Recognition of a Helical DUF2513 Protein by a Minibinder

The target, a DUF2513 domain-containing protein from Bacillaceae, offers a mostly helical site where methionines, branched aliphatic groups and aromatic rings lie among polar and charged side chains. The chemical problem is to cover its nonpolar surface closely without depriving those polar neighbors of water or a partner.

Target sequence: MKRDMDLIRRIMLEVESMEDTTRLYNVSFDDVPKELVNYHVKLLIDAGLVEGQCLYGTQYSVKSLTWNGHEFLDNAKNPSVWSKTKSFVAEKGGSASMSIMMELVKQFALKQFELE

Starting binder sequence: NSPHNYPQISDEQYEDTMELIRMLMIYFFDSPEIVAILDDLKRATKDKHLDLVKLYLRKLIAAMERMQ

The predicted pose of the binder on its target:
Amino acid sequence: MKRDMDLIRRIMLEVESMEDTTRLYNVSFDDVPKELVNYHVKLLIDAGLVEGQCLYGTQYSVKSLTWNGHEFLDNAKNPSVWSKTKSFVAEKGGSASMSIMMELVKQFALKQFELE
Amino acid sequence: NSPHNYPQISDEQYEDTMELIRMLMIYFFDSPEIVAILDDLKRATKDKHLDLVKLYLRKLIAAMERMQ
């Protein structure tokens, strides 16, 4: 399954909206396959952005955003940052995306700091 | 607020480096090695420490090269 950055942002907004931090929730959306949501929840838990757990070995349920999760989401709410990030992620092929990201960082380092 | 003992980055360098870090944190959120380097770069940038910013930019590029 591919990472869907819009779905990640959508899931984290849903988790942020949850007021009862003592309960586990199953995030779902009527327009998104449940297995796709579950995969992205797993990614967010494994990355330490969301607190949650796997139930019955198959379902990842959420409790709250971690501190790092809040920082990530605040960053993702910035329209300029989010739009630029989506451009890079939307490019096909992981190695092509990595090459473009690496070239961006190299050109940045050269331009701003004269690093070769 | 103690005096600084190191060359400092400009305000433009600060803002542009922070924007780069924010973008890369989103793209590399599931890469622990890259996130760790980005955290170091963020601290160096907030300290406006020119030499450390350069160091962590080099480390970042090297890590990305290994991941290809």

The binder has 68 residues and engages the site mainly through helices 1 and 3 and the loop after helix 1. Each candidate mutates the running best, initially the starting design, and is compared with it. All structures and outcomes here come from computation rather than measurement.

1. M25K replaces a helix 1 methionine that only grazes the target's Phe72. Predicted affinity is essentially unchanged, and the starting design stays. The lysine makes equally little contact, suggesting a position peripheral enough to tolerate charge.

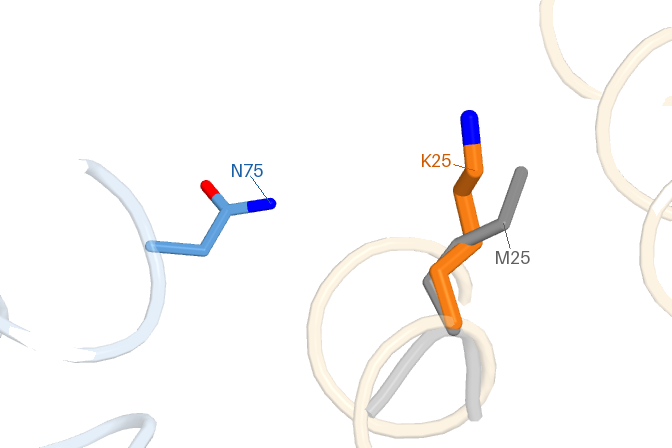
M25K near target Asn75, with the old side chain gray, the new one orange and target residues blue. Dashes in these pictures mark polar contacts in a single prediction; the discussion ignores those that don't recur across predictions.

2. Y27F removes the hydroxyl from binder Tyr27, which lies against the target's Val89 and Met101 and has a backbone hydrogen bond with its Arg3. Predicted binding holds steady, and the mutation is set aside. Phenylalanine loses the bond but keeps both nonpolar contacts and adds target Ser97, so the ring probably does most of the work.

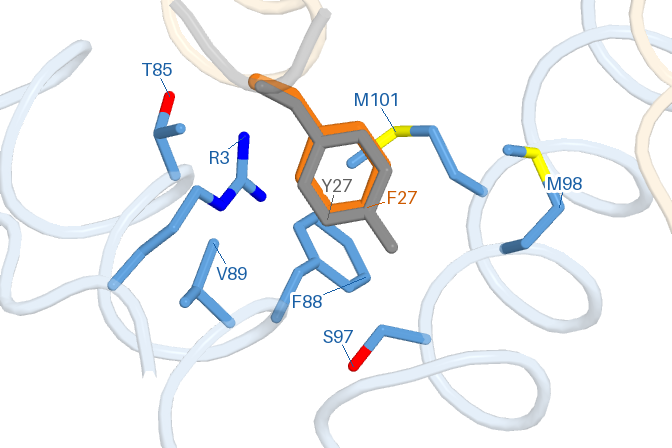
Y27F with target Arg3, Val89, Ser97 and Met101.

3. I61V shortens a helix 3 residue resting on the target's Val105 and Lys106. No change in affinity is expected, and isoleucine stays. Valine keeps both partners and also meets target Met102; a smaller branched group apparently suffices.

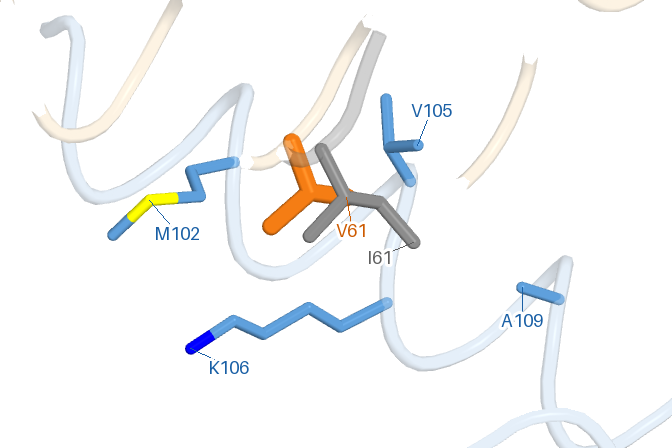
I61V with target Met102, Val105 and Lys106.

4. R22H/E65F alters two charged residues. Binder Arg22 touches target Asn75 and Val81, with a backbone hydrogen bond to the former, while Glu65 touches target Met102 and forms a salt bridge with Lys106. The pair leaves predicted affinity level and is not kept. Both rings preserve the local packing, which may explain why losing the two polar bonds costs little.

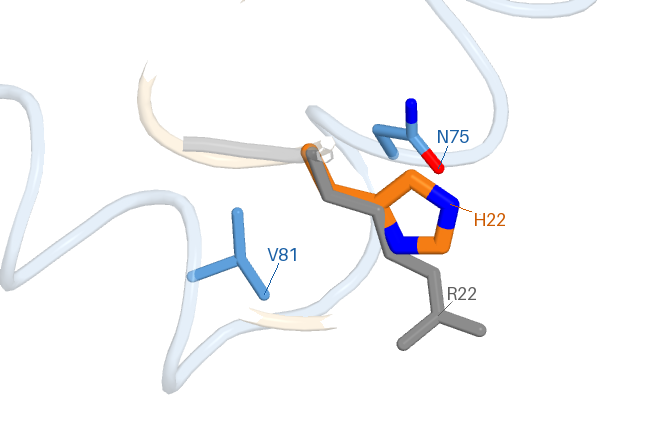
R22H with target Asn75 and Val81.

5. M23F puts a ring in helix 1, where methionine meets the target's Lys84 and Phe88. Binding is predicted to stay about the same, so methionine remains. The ring contacts target Thr85, Phe88 and Met101, seemingly trading one adequate nonpolar fit for another.

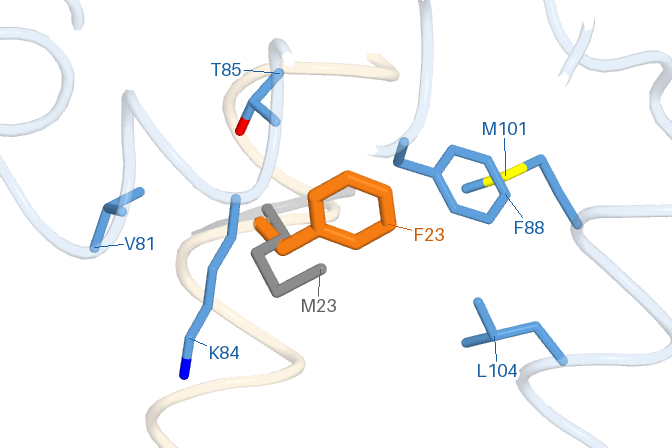
M23F with target Lys84, Thr85, Phe88 and Met101.

6. L57I moves the branch point of a helix 3 leucine that spans target Phe108, Ala109, Phe113 and Leu115. Predicted affinity barely moves, and leucine is retained. Isoleucine reaches only Phe113 and Leu115, and the contacts do not explain why this loss is tolerated.

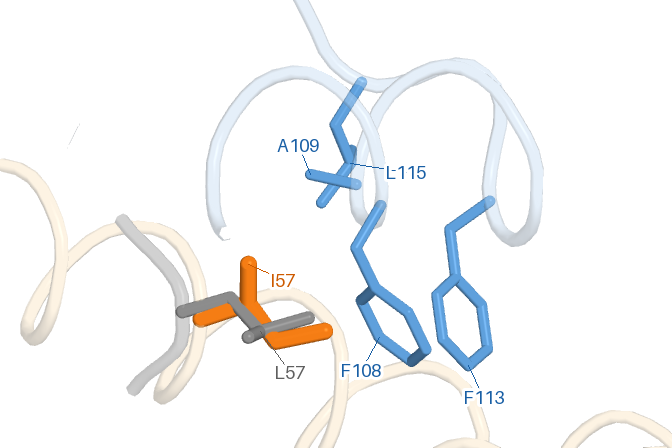
L57I with target Phe108, Ala109, Phe113 and Leu115.

7. E65Y replaces the binder glutamate that touches target Met102 and pairs with Lys106. The candidate is predicted to bind about as well and is not adopted. Tyrosine keeps only the Met102 contact, again suggesting that the salt bridge is dispensable.

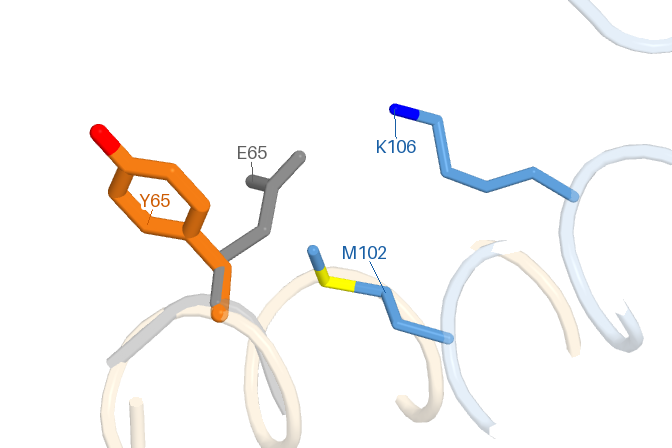
E65Y with target Met102 and Lys106.

8. M25R returns to the binder methionine that skims target Phe72. Expected affinity is unaltered, and the starting design stands. Like lysine, arginine scarcely engages the target, consistent with a position at the rim.

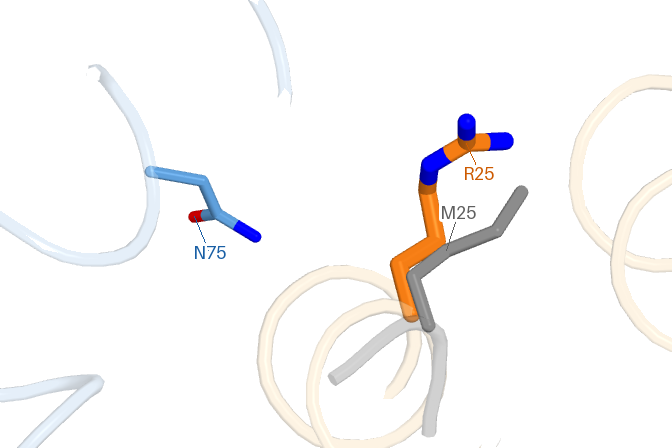
M25R near target Asn75.

9. Y27F/L50Y changes both binder Tyr27, beside target Arg3, Val89 and Met101, and Leu50, which rests on target Phe113 from helix 3. Predicted affinity increases, and this becomes the running best. Phe27 contacts target Val89, Ser97 and Met101, while Tyr50 lies against Phe113 and hydrogen-bonds to its backbone. Y27F alone is neutral, but L50Y is never tested alone, so the gain may need both.

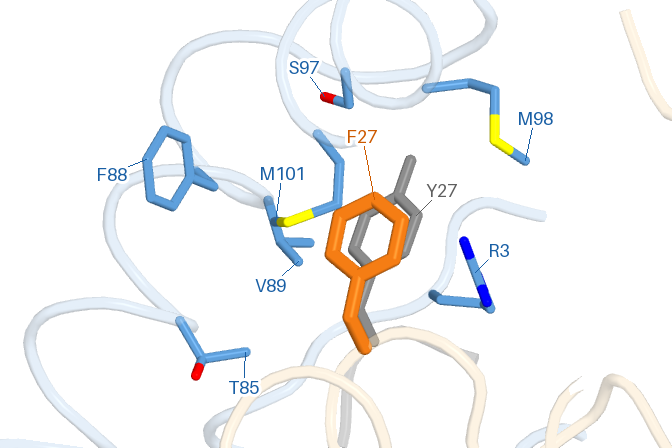
Y27F with target Arg3, Val89, Ser97 and Met101.

10. Y50N exchanges the binder tyrosine that packs and hydrogen-bonds with target Phe113 for a small amide. Predicted binding is little affected, and Tyr50 stays. Asparagine hardly reaches Phe113, so the tyrosine's contacts are a doubtful explanation for the preceding gain.

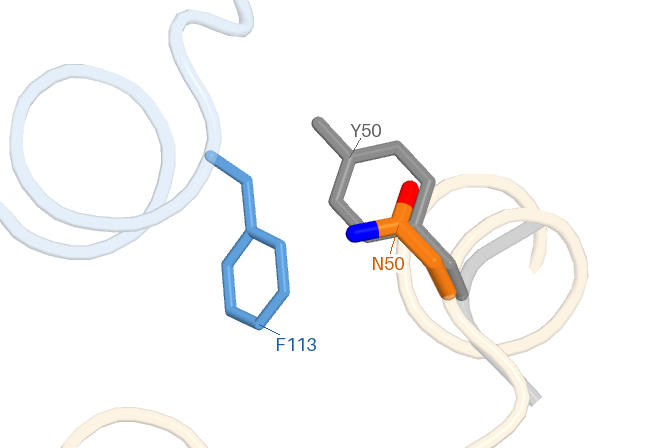
Y50N with target Phe113.

11. D16K/K59I reverses the charge of binder Asp16, which touches target Phe108 and hydrogen-bonds to Gln112, and replaces Lys59, which has no lasting target contact. Predicted affinity remains comparable, and neither mutation is kept. Lys16 retains Phe108 without the bond, and Ile59 also lacks a partner. The Gln112 bond appears expendable in this combination.

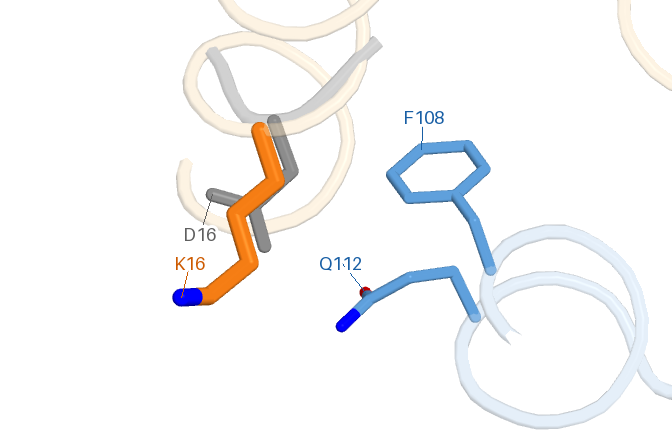
D16K with target Phe108 and Gln112.

12. I26V trims one carbon from a helix 1 isoleucine nestled among target Phe72, Asn75, Ala76, Trp82 and Thr85. The mutation is predicted to weaken binding and is dropped. Valine no longer reaches Ala76, probably leaving this pocket underfilled.

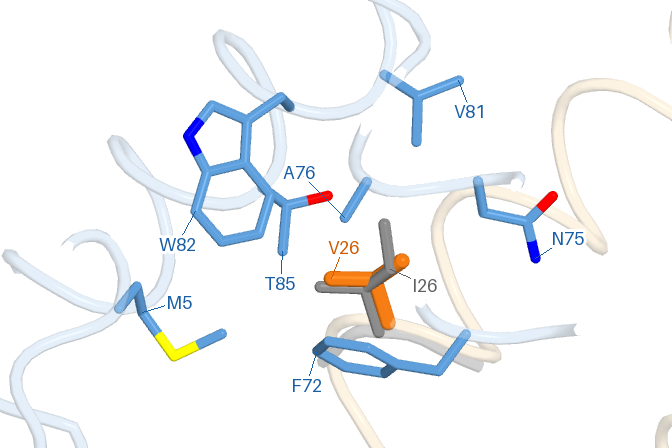
I26V with target Phe72, Asn75, Ala76, Trp82 and Thr85.

13. L20I/F28L reshapes binder Leu20, against target Phe108, and Phe28, against target Met98. Predicted affinity decreases, so both original residues stay. Each replacement keeps its partner, although binder Phe29 loses contact with target Arg3. Altered branching or the missing ring may loosen the fit, but their effects cannot be separated.

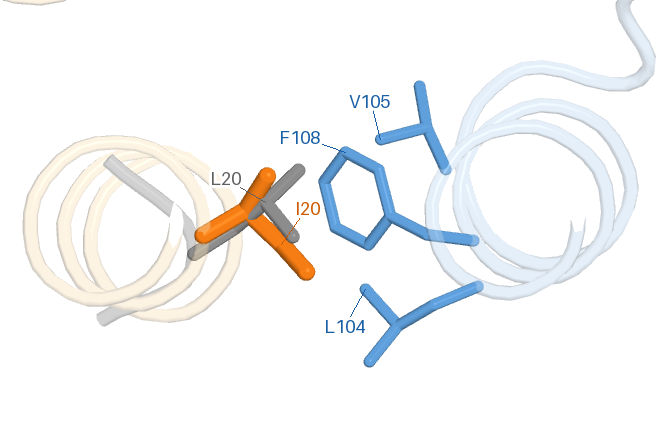
L20I with target Leu104, Val105 and Phe108.

14. V35M lengthens a helix 2 residue with no persistent target contact. It is expected to enhance affinity and joins the running best. Methionine makes no lasting contact either, so the interface offers no direct explanation; an effect on the binder's own packing is possible.

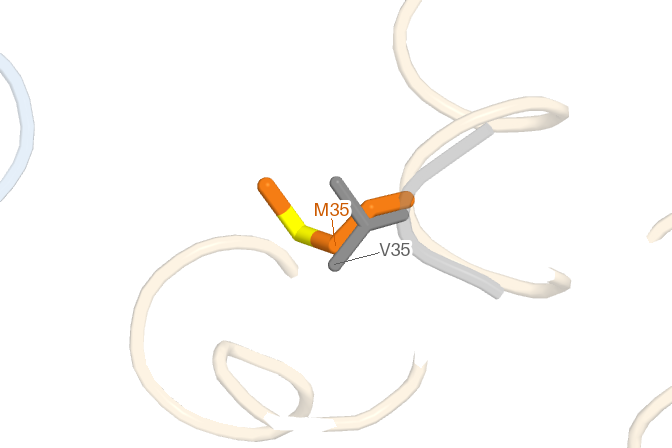
V35M, with no target residue close enough to be drawn.

15. I61K introduces a charge where binder Ile61 meets target Val105 and Lys106. The candidate is expected to have reduced affinity and is discarded. Lysine touches only target Met102, and binder Glu65 loses its salt bridge to Lys106. Since valine is tolerated here, the likely costs are lost nonpolar packing and a positive charge near the target's lysine.

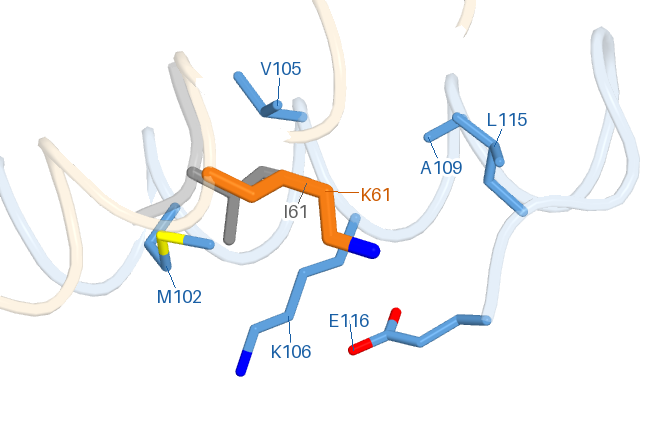
I61K with target Met102, Val105 and Lys106.

16. M64Y replaces a flexible helix 3 residue fitted among target Met98, Met101, Met102 and Val105. Predicted affinity falls, and methionine is retained. Tyrosine contacts Met98, Ser99 and Met102 but leaves Met101 and Val105, while binder Glu65 and Gln68 lose Met102. The rigid ring probably cannot follow this surface as methionine does.

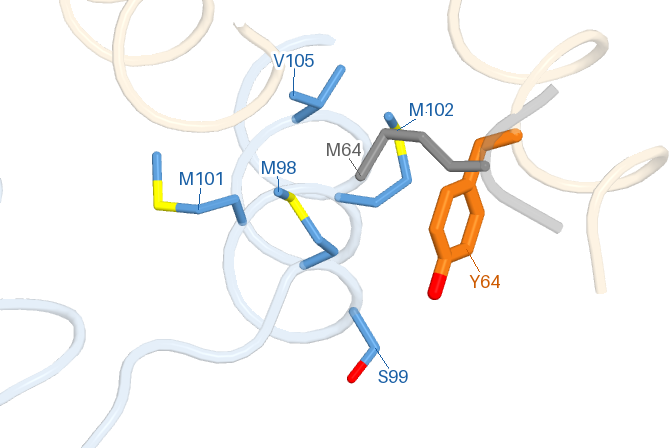
M64Y with target Met98, Ser99, Met101, Met102 and Val105.

17. E19F substitutes a ring for the helix 1 glutamate that forms a salt bridge with target Lys84. This is predicted to strengthen binding and is carried forward. Phe19 covers target Ser80, Val81 and Lys84, while binder Arg22 gains a hydrogen bond to target Asn75 and Ile26 contacts Ala76. Broader packing plausibly outweighs both the lost ion pair and a new approach of binder Asp39 to the like-charged target Glu71.

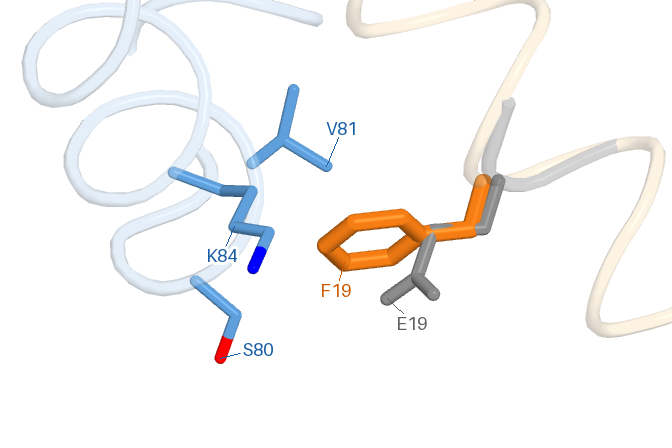
E19F with target Ser80, Val81 and Lys84.

18. R22L removes the binder arginine that hydrogen-bonds to target Asn75 and lies along Asn75 and Val81. Predicted affinity decreases sharply, and arginine stays. Leucine meets target Phe72 instead, and binder residues 19, 23 and 26 each lose a partner as the pose shifts. Histidine is tolerated in an earlier pair, so the need may be for a polar group that packs beside Asn75, rather than for arginine itself.

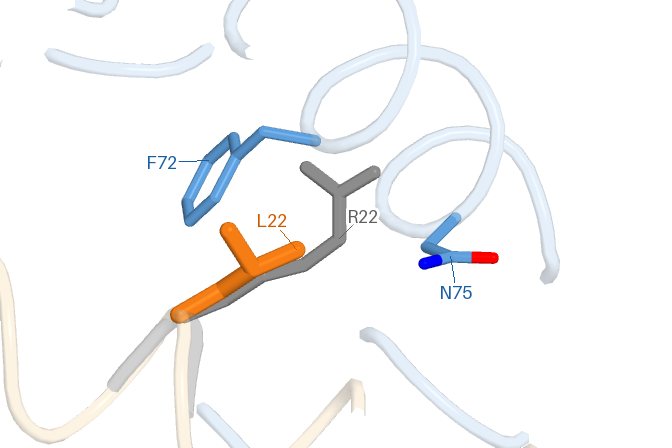
R22L with target Phe72 and Asn75, the old binder laid onto the new pose.

19. M23N places a short amide where binder Met23 now contacts target Lys84, Thr85, Phe88 and Met101. The mutation is predicted to weaken binding greatly and is not kept. Asparagine merely brushes target Val81, which binder Phe19 and Arg22 both lose. Given the tolerance for phenylalanine, this position seems to need nonpolar bulk.

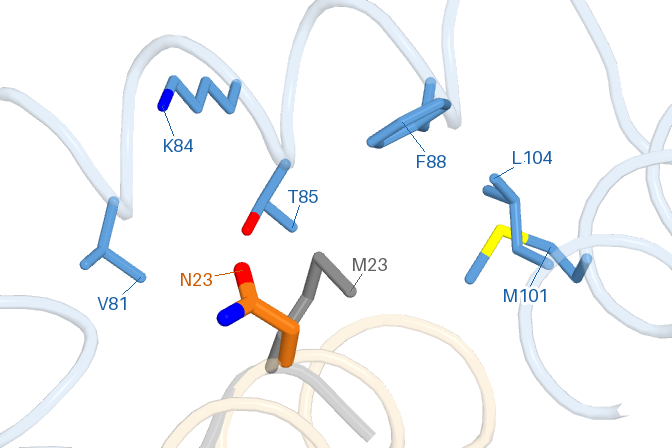
M23N with target Val81, Lys84, Thr85, Phe88 and Met101.

The best design overall is candidate 17, carrying E19F/Y27F/V35M/L50Y. Its interface is modelled with confidence, and its predicted binding is far stronger than that of the starting design.

Final binder sequence: NSPHNYPQISDEQYEDTMFLIRMLMIFFFDSPEIMAILDDLKRATKDKHYDLVKLYLRKLIAAMERMQ

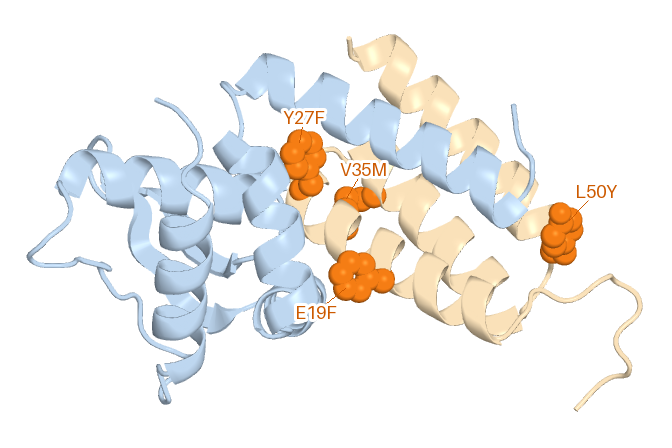
The whole final complex, with the target pale blue, the binder pale orange and side chains that differ from the start as orange spheres.

The predictions favor close nonpolar packing with a well-placed polar partner for target Asn75. On binder helix 1, they favor phenylalanine at 19 over target Val81 and Lys84, arginine or perhaps histidine at 22 beside Asn75, methionine or phenylalanine at 23 against Phe88, and isoleucine at 26 in the Phe72 and Trp82 pocket. Either tested aromatic residue fits position 27, and binder Leu20 and Phe28 are best kept together. On helix 3, position 61 suits a branched aliphatic group against target Val105, and position 64 suits methionine among the target's methionines. Binder Met35 is favored for unclear reasons, while positions 25, 50 and 65 allow some variety.

The predictions disfavor leucine at 22, a small polar residue at 23, a shorter side chain at 26, lysine at 61 and tyrosine at 64. At this site, preserving the fit appears to matter more than preserving the salt bridges to the target's lysines.